Student: The target is the GrdX protein from Fretibacterium: MKNNTVLVSNNEELCQRVREGRFVKGSSLDVLLSVRNSVHLGSHLLTHPLCGNLRPYQQPFRSVLIREFPGELVDLDSLSMIENAVAVYKSCEGRLLFPEDLETHRRADYAFIDGELMRESLERYGLLSASAVLVPAPLHSLSKGGDSQ

The starting minibinder is: SLEEEIEKLVEKIEKFAKSIDSYTKEENEKILKEFIKELKDILEAYGLDPDYVVDLKRLLKSVAKTGDPKAFKRLANYLMDILREILKEFEE

This is the structural model for those sequences.
């Protein structure tokens, strides 16, 4: 299977900068639910879904690296980690920051911070390099998660 | 009180962020490093996990490599948001 490492994120700017970005329109919880679906289809977590945050509501963006294995059995370690992360975020659902509710400059600041927190992992798994930063993200993948024309 | 320490640190960071262009890259990094240390002390005093500071130190190194003064300001804003969220937990 060719190039099965994917970034799953509601950080559109970051998804556009990386080689394999899957944009999820919505909240940080929506990202985790999408990742959970992928884990049930055999994907493995490459990063901890709670990585980089002291509390879920301190960062409106959530970025998770996965390795997809279509047709494989569910990875129980990944399942355990993602179910715990979903439970944590659901317990804070009323306090979650939503990217669309933030001022443009605040949203941009949070998106930058999310990207910098993920940089080492993105480089390690080959999704971010000097040349990859110039490649436009596939905006067409946005239609899967919601609003499309 | 610990709440007063948080508020005082937020004020220091806010003043720094407003004056970001008055400092060199090296000064910005040093000042932010000191803020992260103060944050660590606050987390420990609260019984919160200070290992989050390891991620903040890595973030500061990544930001410093950009050479962009606006990146330092973005990190300062992020630290203030962390502190404000901690402060909200006292109000509950």
């Amino acid at each position: 299977m060719k190039n099965n490492t994917v970034l799953v994120s509601n950080n559109e700017e970051l998804c556009q900068r990386v080689r394999e970005g899957r944009f999820v329109k919505g909240s940080s919880l929506d990202v985790l639910l999408s990742v959970r679906n992928s884990v049930h289809l055999g994907s493995h977590l490459l990063t901890h879904p709670l990585c980089g945050n002291l509390r879920p509501y301190q960062q409106p963006f959530r970025s998770v690296l996965i390795r997809e294995f279509p047709g494989e059995l569910v990875d129980l370690d990944s399942l355990s980690m993602i179910e715990n992360a979903v439970a944590v975020y659901k317990s804070c659902e009323g306090r979650l920051l939503f990217p669309e509710d933030l001022e443009t400059h605040r949203r941009a600041d949070y998106a930058f911070i999310d990207g910098e927190l993920m940089r080492e992992s993105l480089e390690r798994y080959g999704l971010l390099s000097a040349s990859a930063v110039l490649v436009p993200a596939p905006l067409h993948s946005l239609s899967k998660g919601g609003d499309s024309q | 009180s610990l709440e007063e320490e948080i508020e005082k640190l937020v004020e220091k960071i806010e003043k720094f962020a407003k004056s970001i262009d008055s400092y060199t890259k090296e000064e910005n990094e040093k000042i932010l490093k000191e803020f992260i240390k103060e944050l660590k002390d606050i987390l420990e005093a609260y019984g919160l996990d200070p290992d989050y500071v390891v991620d903040l130190k890595r973030l500061l190194k990544s930001v410093a490599k950009t050479g962009d003064p606006k990146a330092f300001k973005r990190l300062a804003n992020y630290l203030m948001d962390i502190l404000r969220e901690i402060l909200k937990e006292f109000e509950e």

Tutor: All structures and binding changes here are computed, reflecting how a prediction model judges each variant's interface rather than any measurement.

Student: What does Y78->D do in the binder's fourth helix?

Tutor: Y78 rests against the target's Y110 and I113. The swap is computed to be strongly unfavorable, leaving no reliable bound arrangement. Aspartate probably puts a charge where the target needs nonpolar cover.

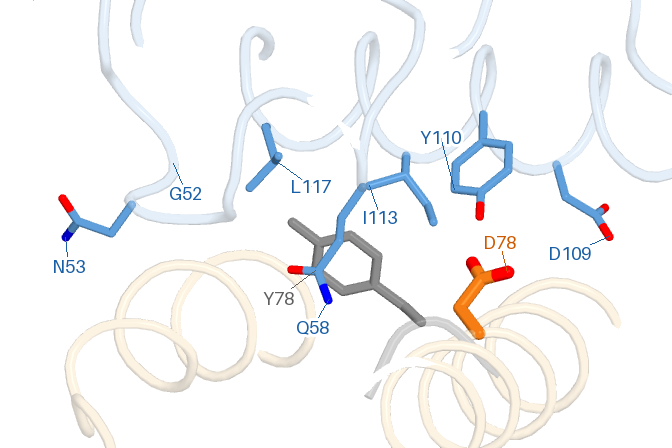
Y78->D near the target's Y110 and I113, with the old side chain gray, the new one orange and target residues blue. Dashes in these pictures mark polar contacts in a single prediction; some don't hold up in repeat predictions, and the text doesn't count them.

Student: How about L43->I, Y52->L and E85->K together?

Tutor: L43, in helix two, grazes the target's L54. Y52, in helix three, lies along the target's G52, N53 and L54, and E85, in helix four, meets its Y57 and Q58. This mutant is computed to be unfavorable. Leucine 52 keeps only L54, losing a backbone hydrogen bond, and K85 approaches the target's positive R106. Either could hurt.

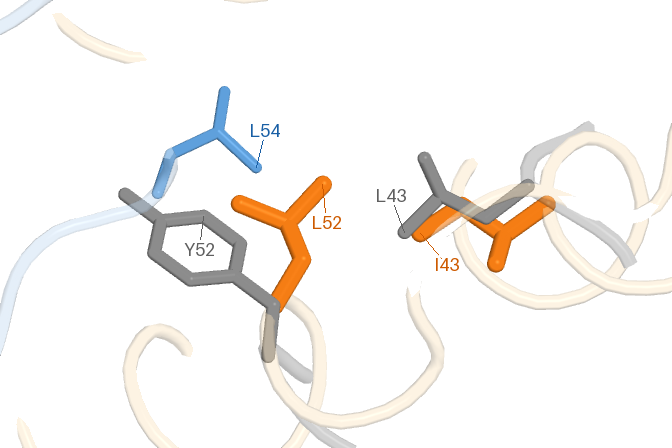
Y52->L and L43->I with the target's L54.

Student: And L48->F, D81->V and E92->K?

Tutor: Loop residues L48 and E92 brush the target's R55 and R95, while D81, in helix four, forms a salt bridge with its R106 and a hydrogen bond with Y110. The combination is computed to be unfavorable. The binder shifts, valine makes neither bond, and K92 brings like charge near R95, suggesting that acids suit these spots better.

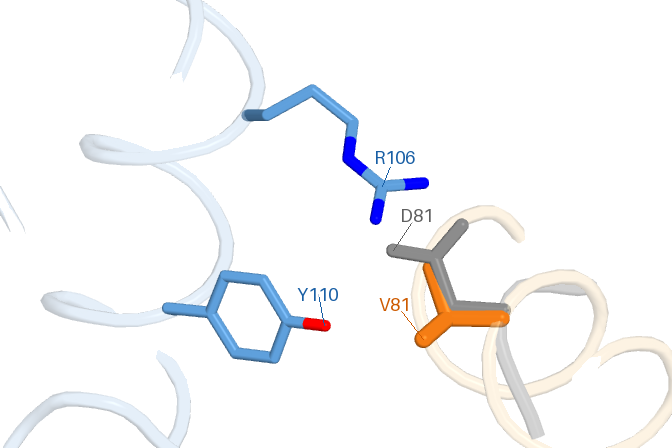
D81->V beside the target's R106 and Y110.

Student: What about R74->E with Y78->N?

Tutor: R74, in helix four, touches the target's F112 and pairs with its D109; Y78 covers Y110 and I113. The pair is computed to be very unfavorable, with no dependable placement. Glutamate may repel D109, and asparagine offers little nonpolar surface.

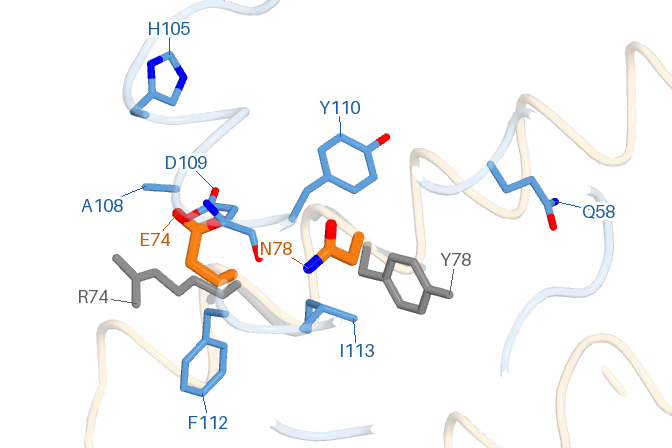
R74->E and Y78->N near the target's D109, Y110, F112 and I113.

Student: Suppose we take D49->N, R74->W and E89->H?

Tutor: D49, in a loop, skims the target's L54, and R74 pairs with its D109. E89, late in helix four, bonds to the target's R55 and Y57. These swaps are computed to be strongly unfavorable. No convincing complex emerges, so contacts cannot identify the cause, though two salt bridges are given up.

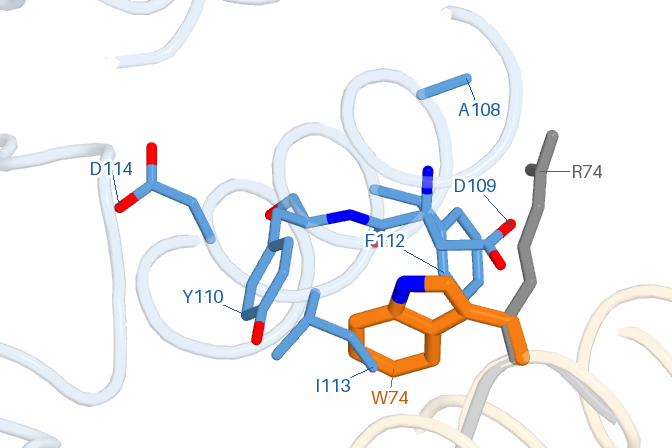
R74->W near the target's D109 and F112.

Student: What happens with L43->K, L48->N and S62->F?

Tutor: The leucines lightly touch the target's L54 and R55, and S62, in helix three, hydrogen-bonds to its E116. The result is computed to be heavily unfavorable. K43 sits near the target's positive R55, and F62 leans on E120 in place of the serine's bond. Both are plausible costs.

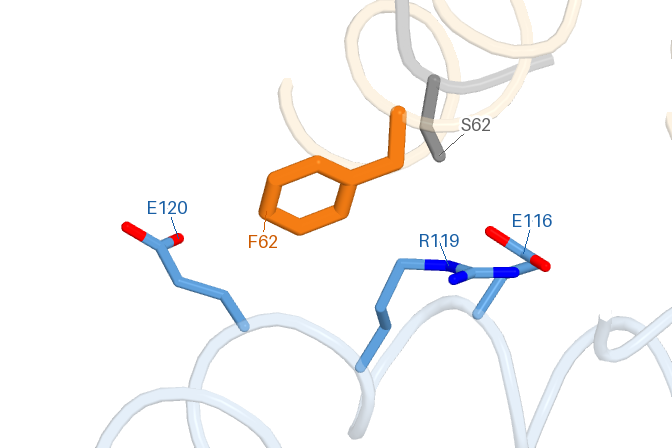
S62->F with the target's E116, R119 and E120.

Student: And Y78->F alone?

Tutor: That takes the hydroxyl off the ring contacting the target's Y110 and I113. It is computed to be favorable, and this mutant becomes the template. F78 keeps both contacts and reaches the target's L54, while the binder shifts so that its D51 and D55 engage the target's N53. Given the aspartate and asparagine results, this site seems to prefer a nonpolar ring.

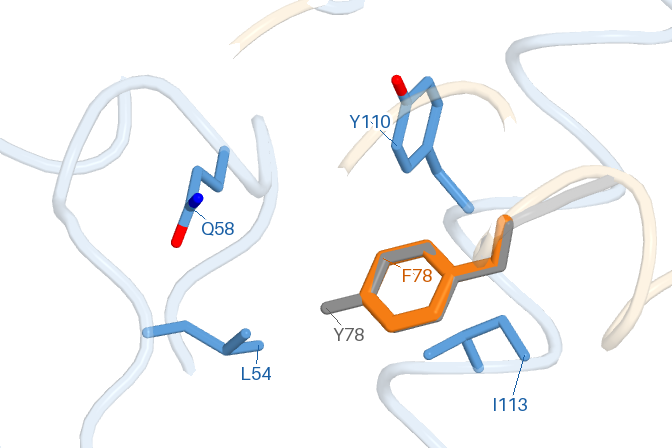
Y78->F among the target's L54, Y110 and I113.

Student: What do L59->I, R74->G and E89->D do to that template?

Tutor: L59, in helix three, nestles against the target's I113, E116 and L117. R74 spans its A108, D109 and F112, and E89 now pairs with both R55 and R95. The set is computed to be strongly unfavorable. I59 keeps its neighbors, but G74 loses its contacts, D89 misses R95, and the binder's D51 leaves N53. Stripping position 74 probably contributes.

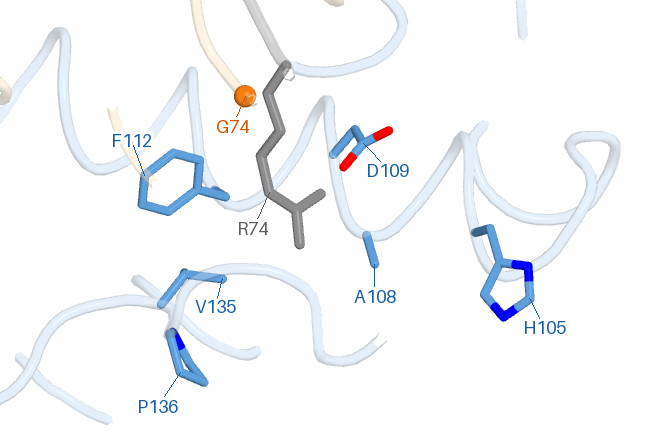
R74->G near the target's A108, D109 and F112.

Student: How about N77->I, E85->A and E89->D?

Tutor: In helix four, N77 hydrogen-bonds to the target's D109, E85 only grazes its Y57, Q58 and R95, and E89 links R55, Y57 and R95. This too is computed to be very unfavorable. Isoleucine cannot make the hydrogen bond, A85 touches only Q58, and D89 retains only R55. The lost polar links may add up.

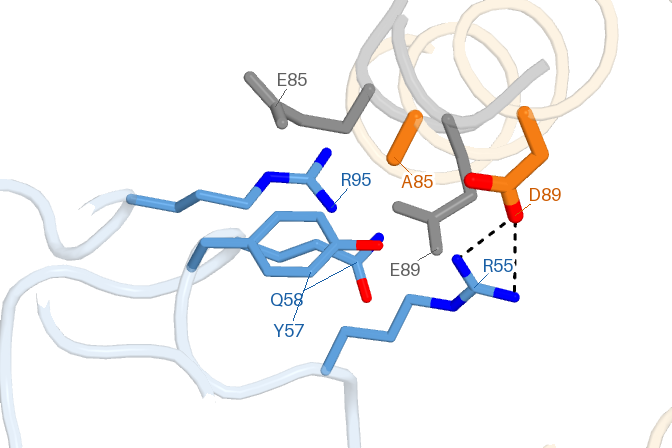
E89->D and E85->A with the target's R55, Y57, Q58 and R95.

Student: What about just L59->M?

Tutor: The leucine fits against the target's I113, E116 and L117. Methionine is computed to be strongly unfavorable. It loses E116, the binder moves, and its N77 no longer bonds to the target's D109. A compact, branched side chain appears to seat the helices better than a long, flexible one.

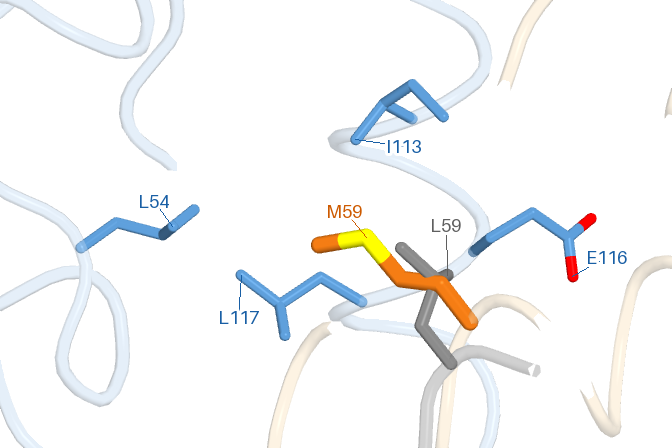
L59->M beside the target's I113, E116 and L117.

Student: And R74->M with E89->R?

Tutor: R74 has a salt bridge to the target's D109, and E89 has them to its R55 and R95. Together the swaps are computed to be favorable, giving a new template. M74 lies against the target's D109, F112 and P136, and the binder's D68 and K70 reach V135. R89 keeps the hydrogen bond to Y57, despite like charge near R95. Added packing may outweigh the lost salt bridges, but neither swap is isolated.

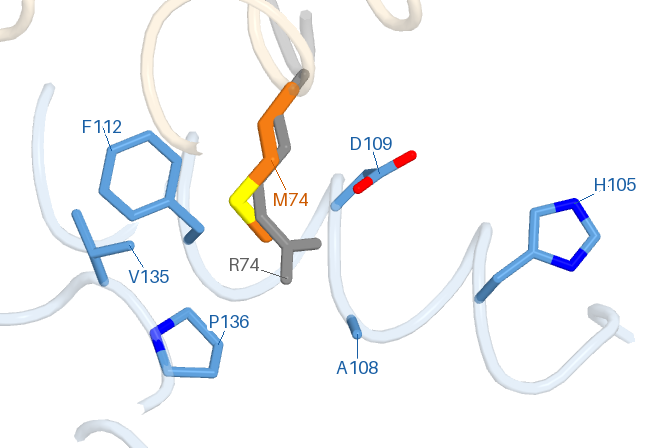
R74->M with the target's D109, F112, V135 and P136.

Student: What follows from Y52->H and R89->G?

Tutor: The binder's Y52 now lies across the target's N53, L54 and R55, and R89 holds its Y57. The mutant is computed to be sharply unfavorable. Histidine keeps only R55, glycine makes no lasting contact, and the binder's D51 releases N53. The hold on this stretch of the target seems to loosen at two points.

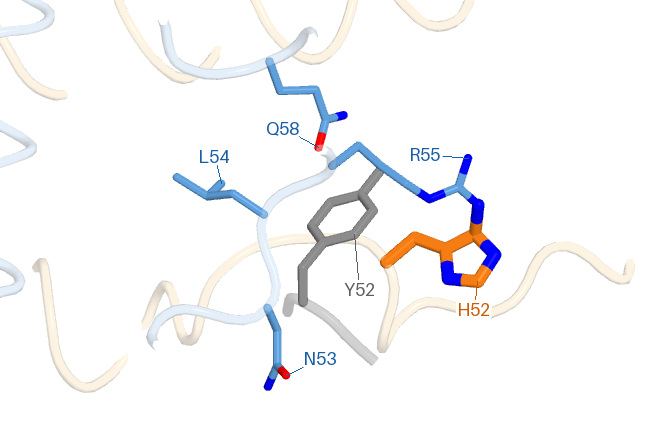
Y52->H by the target's N53, L54 and R55.

Student: How do Y52->L, D55->R and E85->S fare?

Tutor: Y52 covers that same loop, the binder's D55 in helix three hydrogen-bonds to the backbone of the target's N53 and L54, and E85 bonds to its Q58. They are computed to be strongly unfavorable, with no trustworthy docking. Arginine cannot accept hydrogen bonds as aspartate does, but the three effects are inseparable.

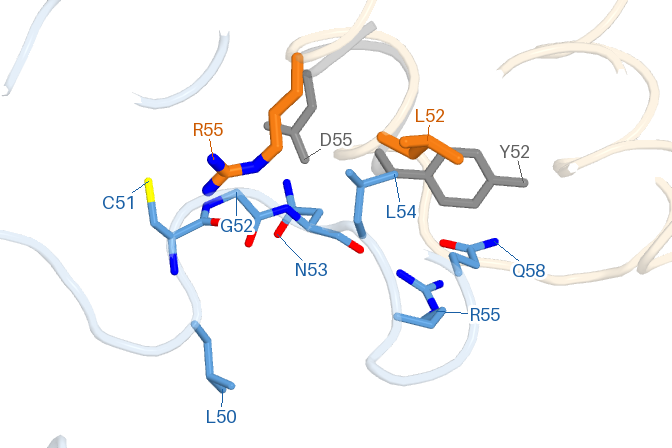
D55->R and Y52->L near the target's G52, N53, L54 and R55.

Student: What about E85->Q?

Tutor: E85 touches the target's Y57 and hydrogen-bonds to its Q58. The swap is computed to be about neutral, so the template stays. Glutamine still rests against Q58, suggesting that the negative charge is dispensable.

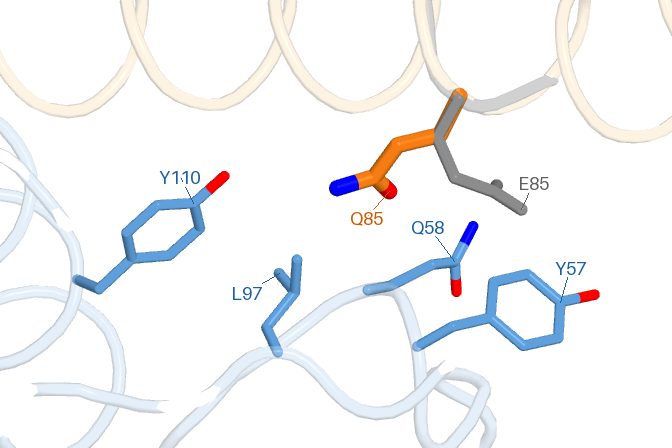
E85->Q beside the target's Y57 and Q58.

Student: And E85->K?

Tutor: It replaces the same glutamate beside the target's Y57 and Q58, and is computed to be very unfavorable. Lysine abandons both to bond with Y110, and the binder's Y52 loses the target's L54. Positive charge seems poorly tolerated here, perhaps because target arginines lie nearby.

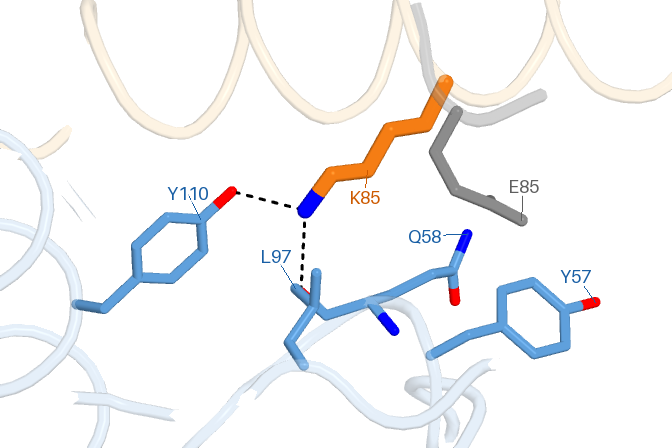
E85->K with the target's Y57, Q58 and Y110.

Student: What do D55->V, L59->I and L75->F give?

Tutor: D55 bonds to the target's loop backbone, L59 meets its I113, E116 and L117, and L75, in helix four, skims I113. The net effect is computed to be roughly neutral, and the swaps are not kept. V55 contacts the target's G52, L54 and L117, I59 keeps I113 and L117, and F75 presses against I113. Nonpolar contact may compensate for the lost hydrogen bonds.

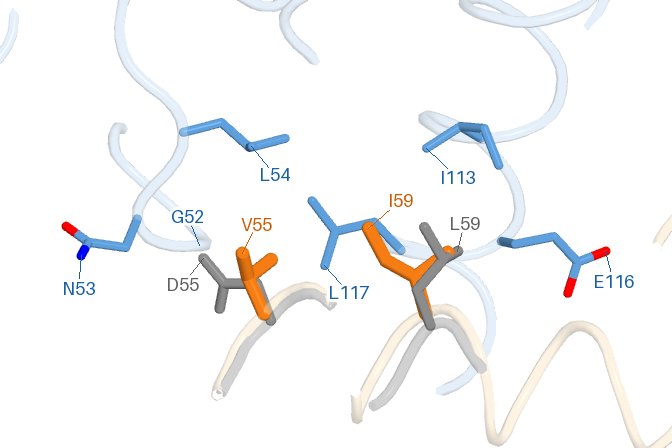
D55->V and L59->I near the target's G52, L54, I113 and L117.

Student: How about D68->E?

Tutor: This loop residue lies against the target's V135. The change is computed to make little difference, so D68 stays. Glutamate only brushes V135, which suggests that this contact matters little.

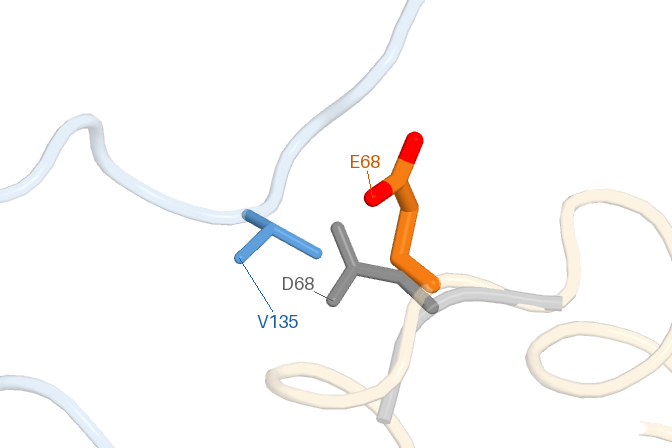
D68->E beside the target's V135.

Student: And A71->G, M80->A and E85->Q?

Tutor: All are in helix four. A71 touches the target's F112, M80 has no consistent target contact, and E85 bonds to its Q58. The trio is computed to be favorable and becomes the template. Q85 hydrogen-bonds to the backbone of the target's Y57, L75 settles against I113, G71 only grazes F112 and V135, and A80 stays clear. E85->Q alone is neutral, so the smaller residues may help the helix settle, though the contacts do not clearly explain the gain.

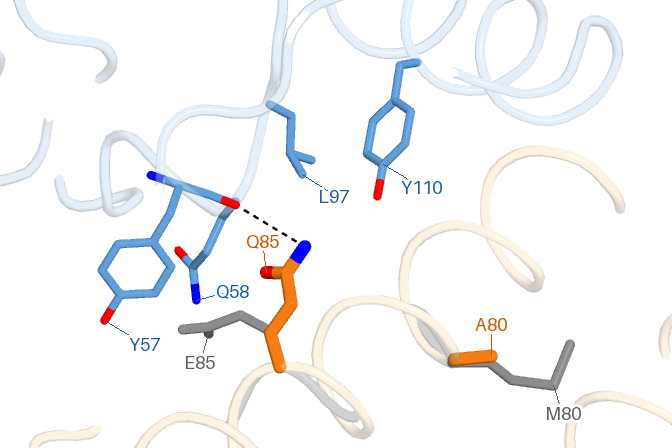
E85->Q and M80->A, with the target's Y57, Q58 and Y110.

Student: Which design is best overall?

Tutor: That last mutant, carrying A71->G, R74->M, Y78->F, M80->A, E85->Q and E89->R. It is predicted to bind far better than the start, with a confidently modelled interface: SLEEEIEKLVEKIEKFAKSIDSYTKEENEKILKEFIKELKDILEAYGLDPDYVVDLKRLLKSVAKTGDPKGFKMLANFLADILRQILKRFEE

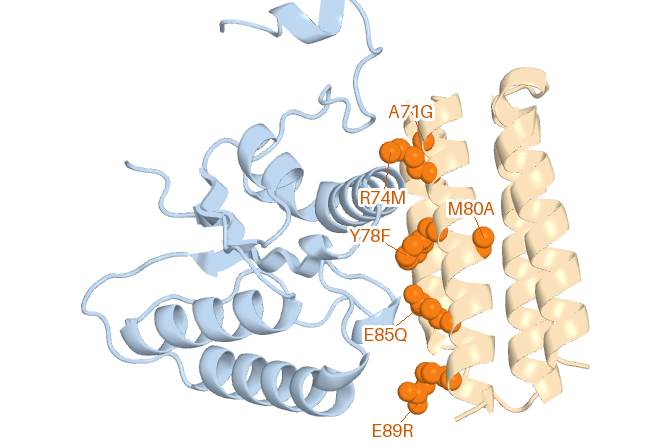
The final complex, with the target pale blue, the binder pale orange and side chains that differ from the start as orange spheres.

Student: So what does this target want from a binder?

Tutor: The predictions favor a nonpolar center on helices three and four: phenylalanine at 78 against the target's Y110 and I113, and leucine at 59 against its I113 and L117. Methionine at 74, over the target's F112 and P136, and a long side chain at 89, reaching Y57, also fit, though that evidence comes from combined swaps.

Around this center, the best design keeps Y52 across the target's N53 to R55, and polar partners from binder to target: S62 to E116, N77 to D109, and D81 to R106 and Y110. Position 85 accepts glutamate or glutamine beside Q58.

The clearest things to avoid are aspartate at 78, methionine at 59 and lysine at 85. With less certainty, the predictions also disfavor shrinking Y52, removing those polar partners, and placing glycine at 74 or 89.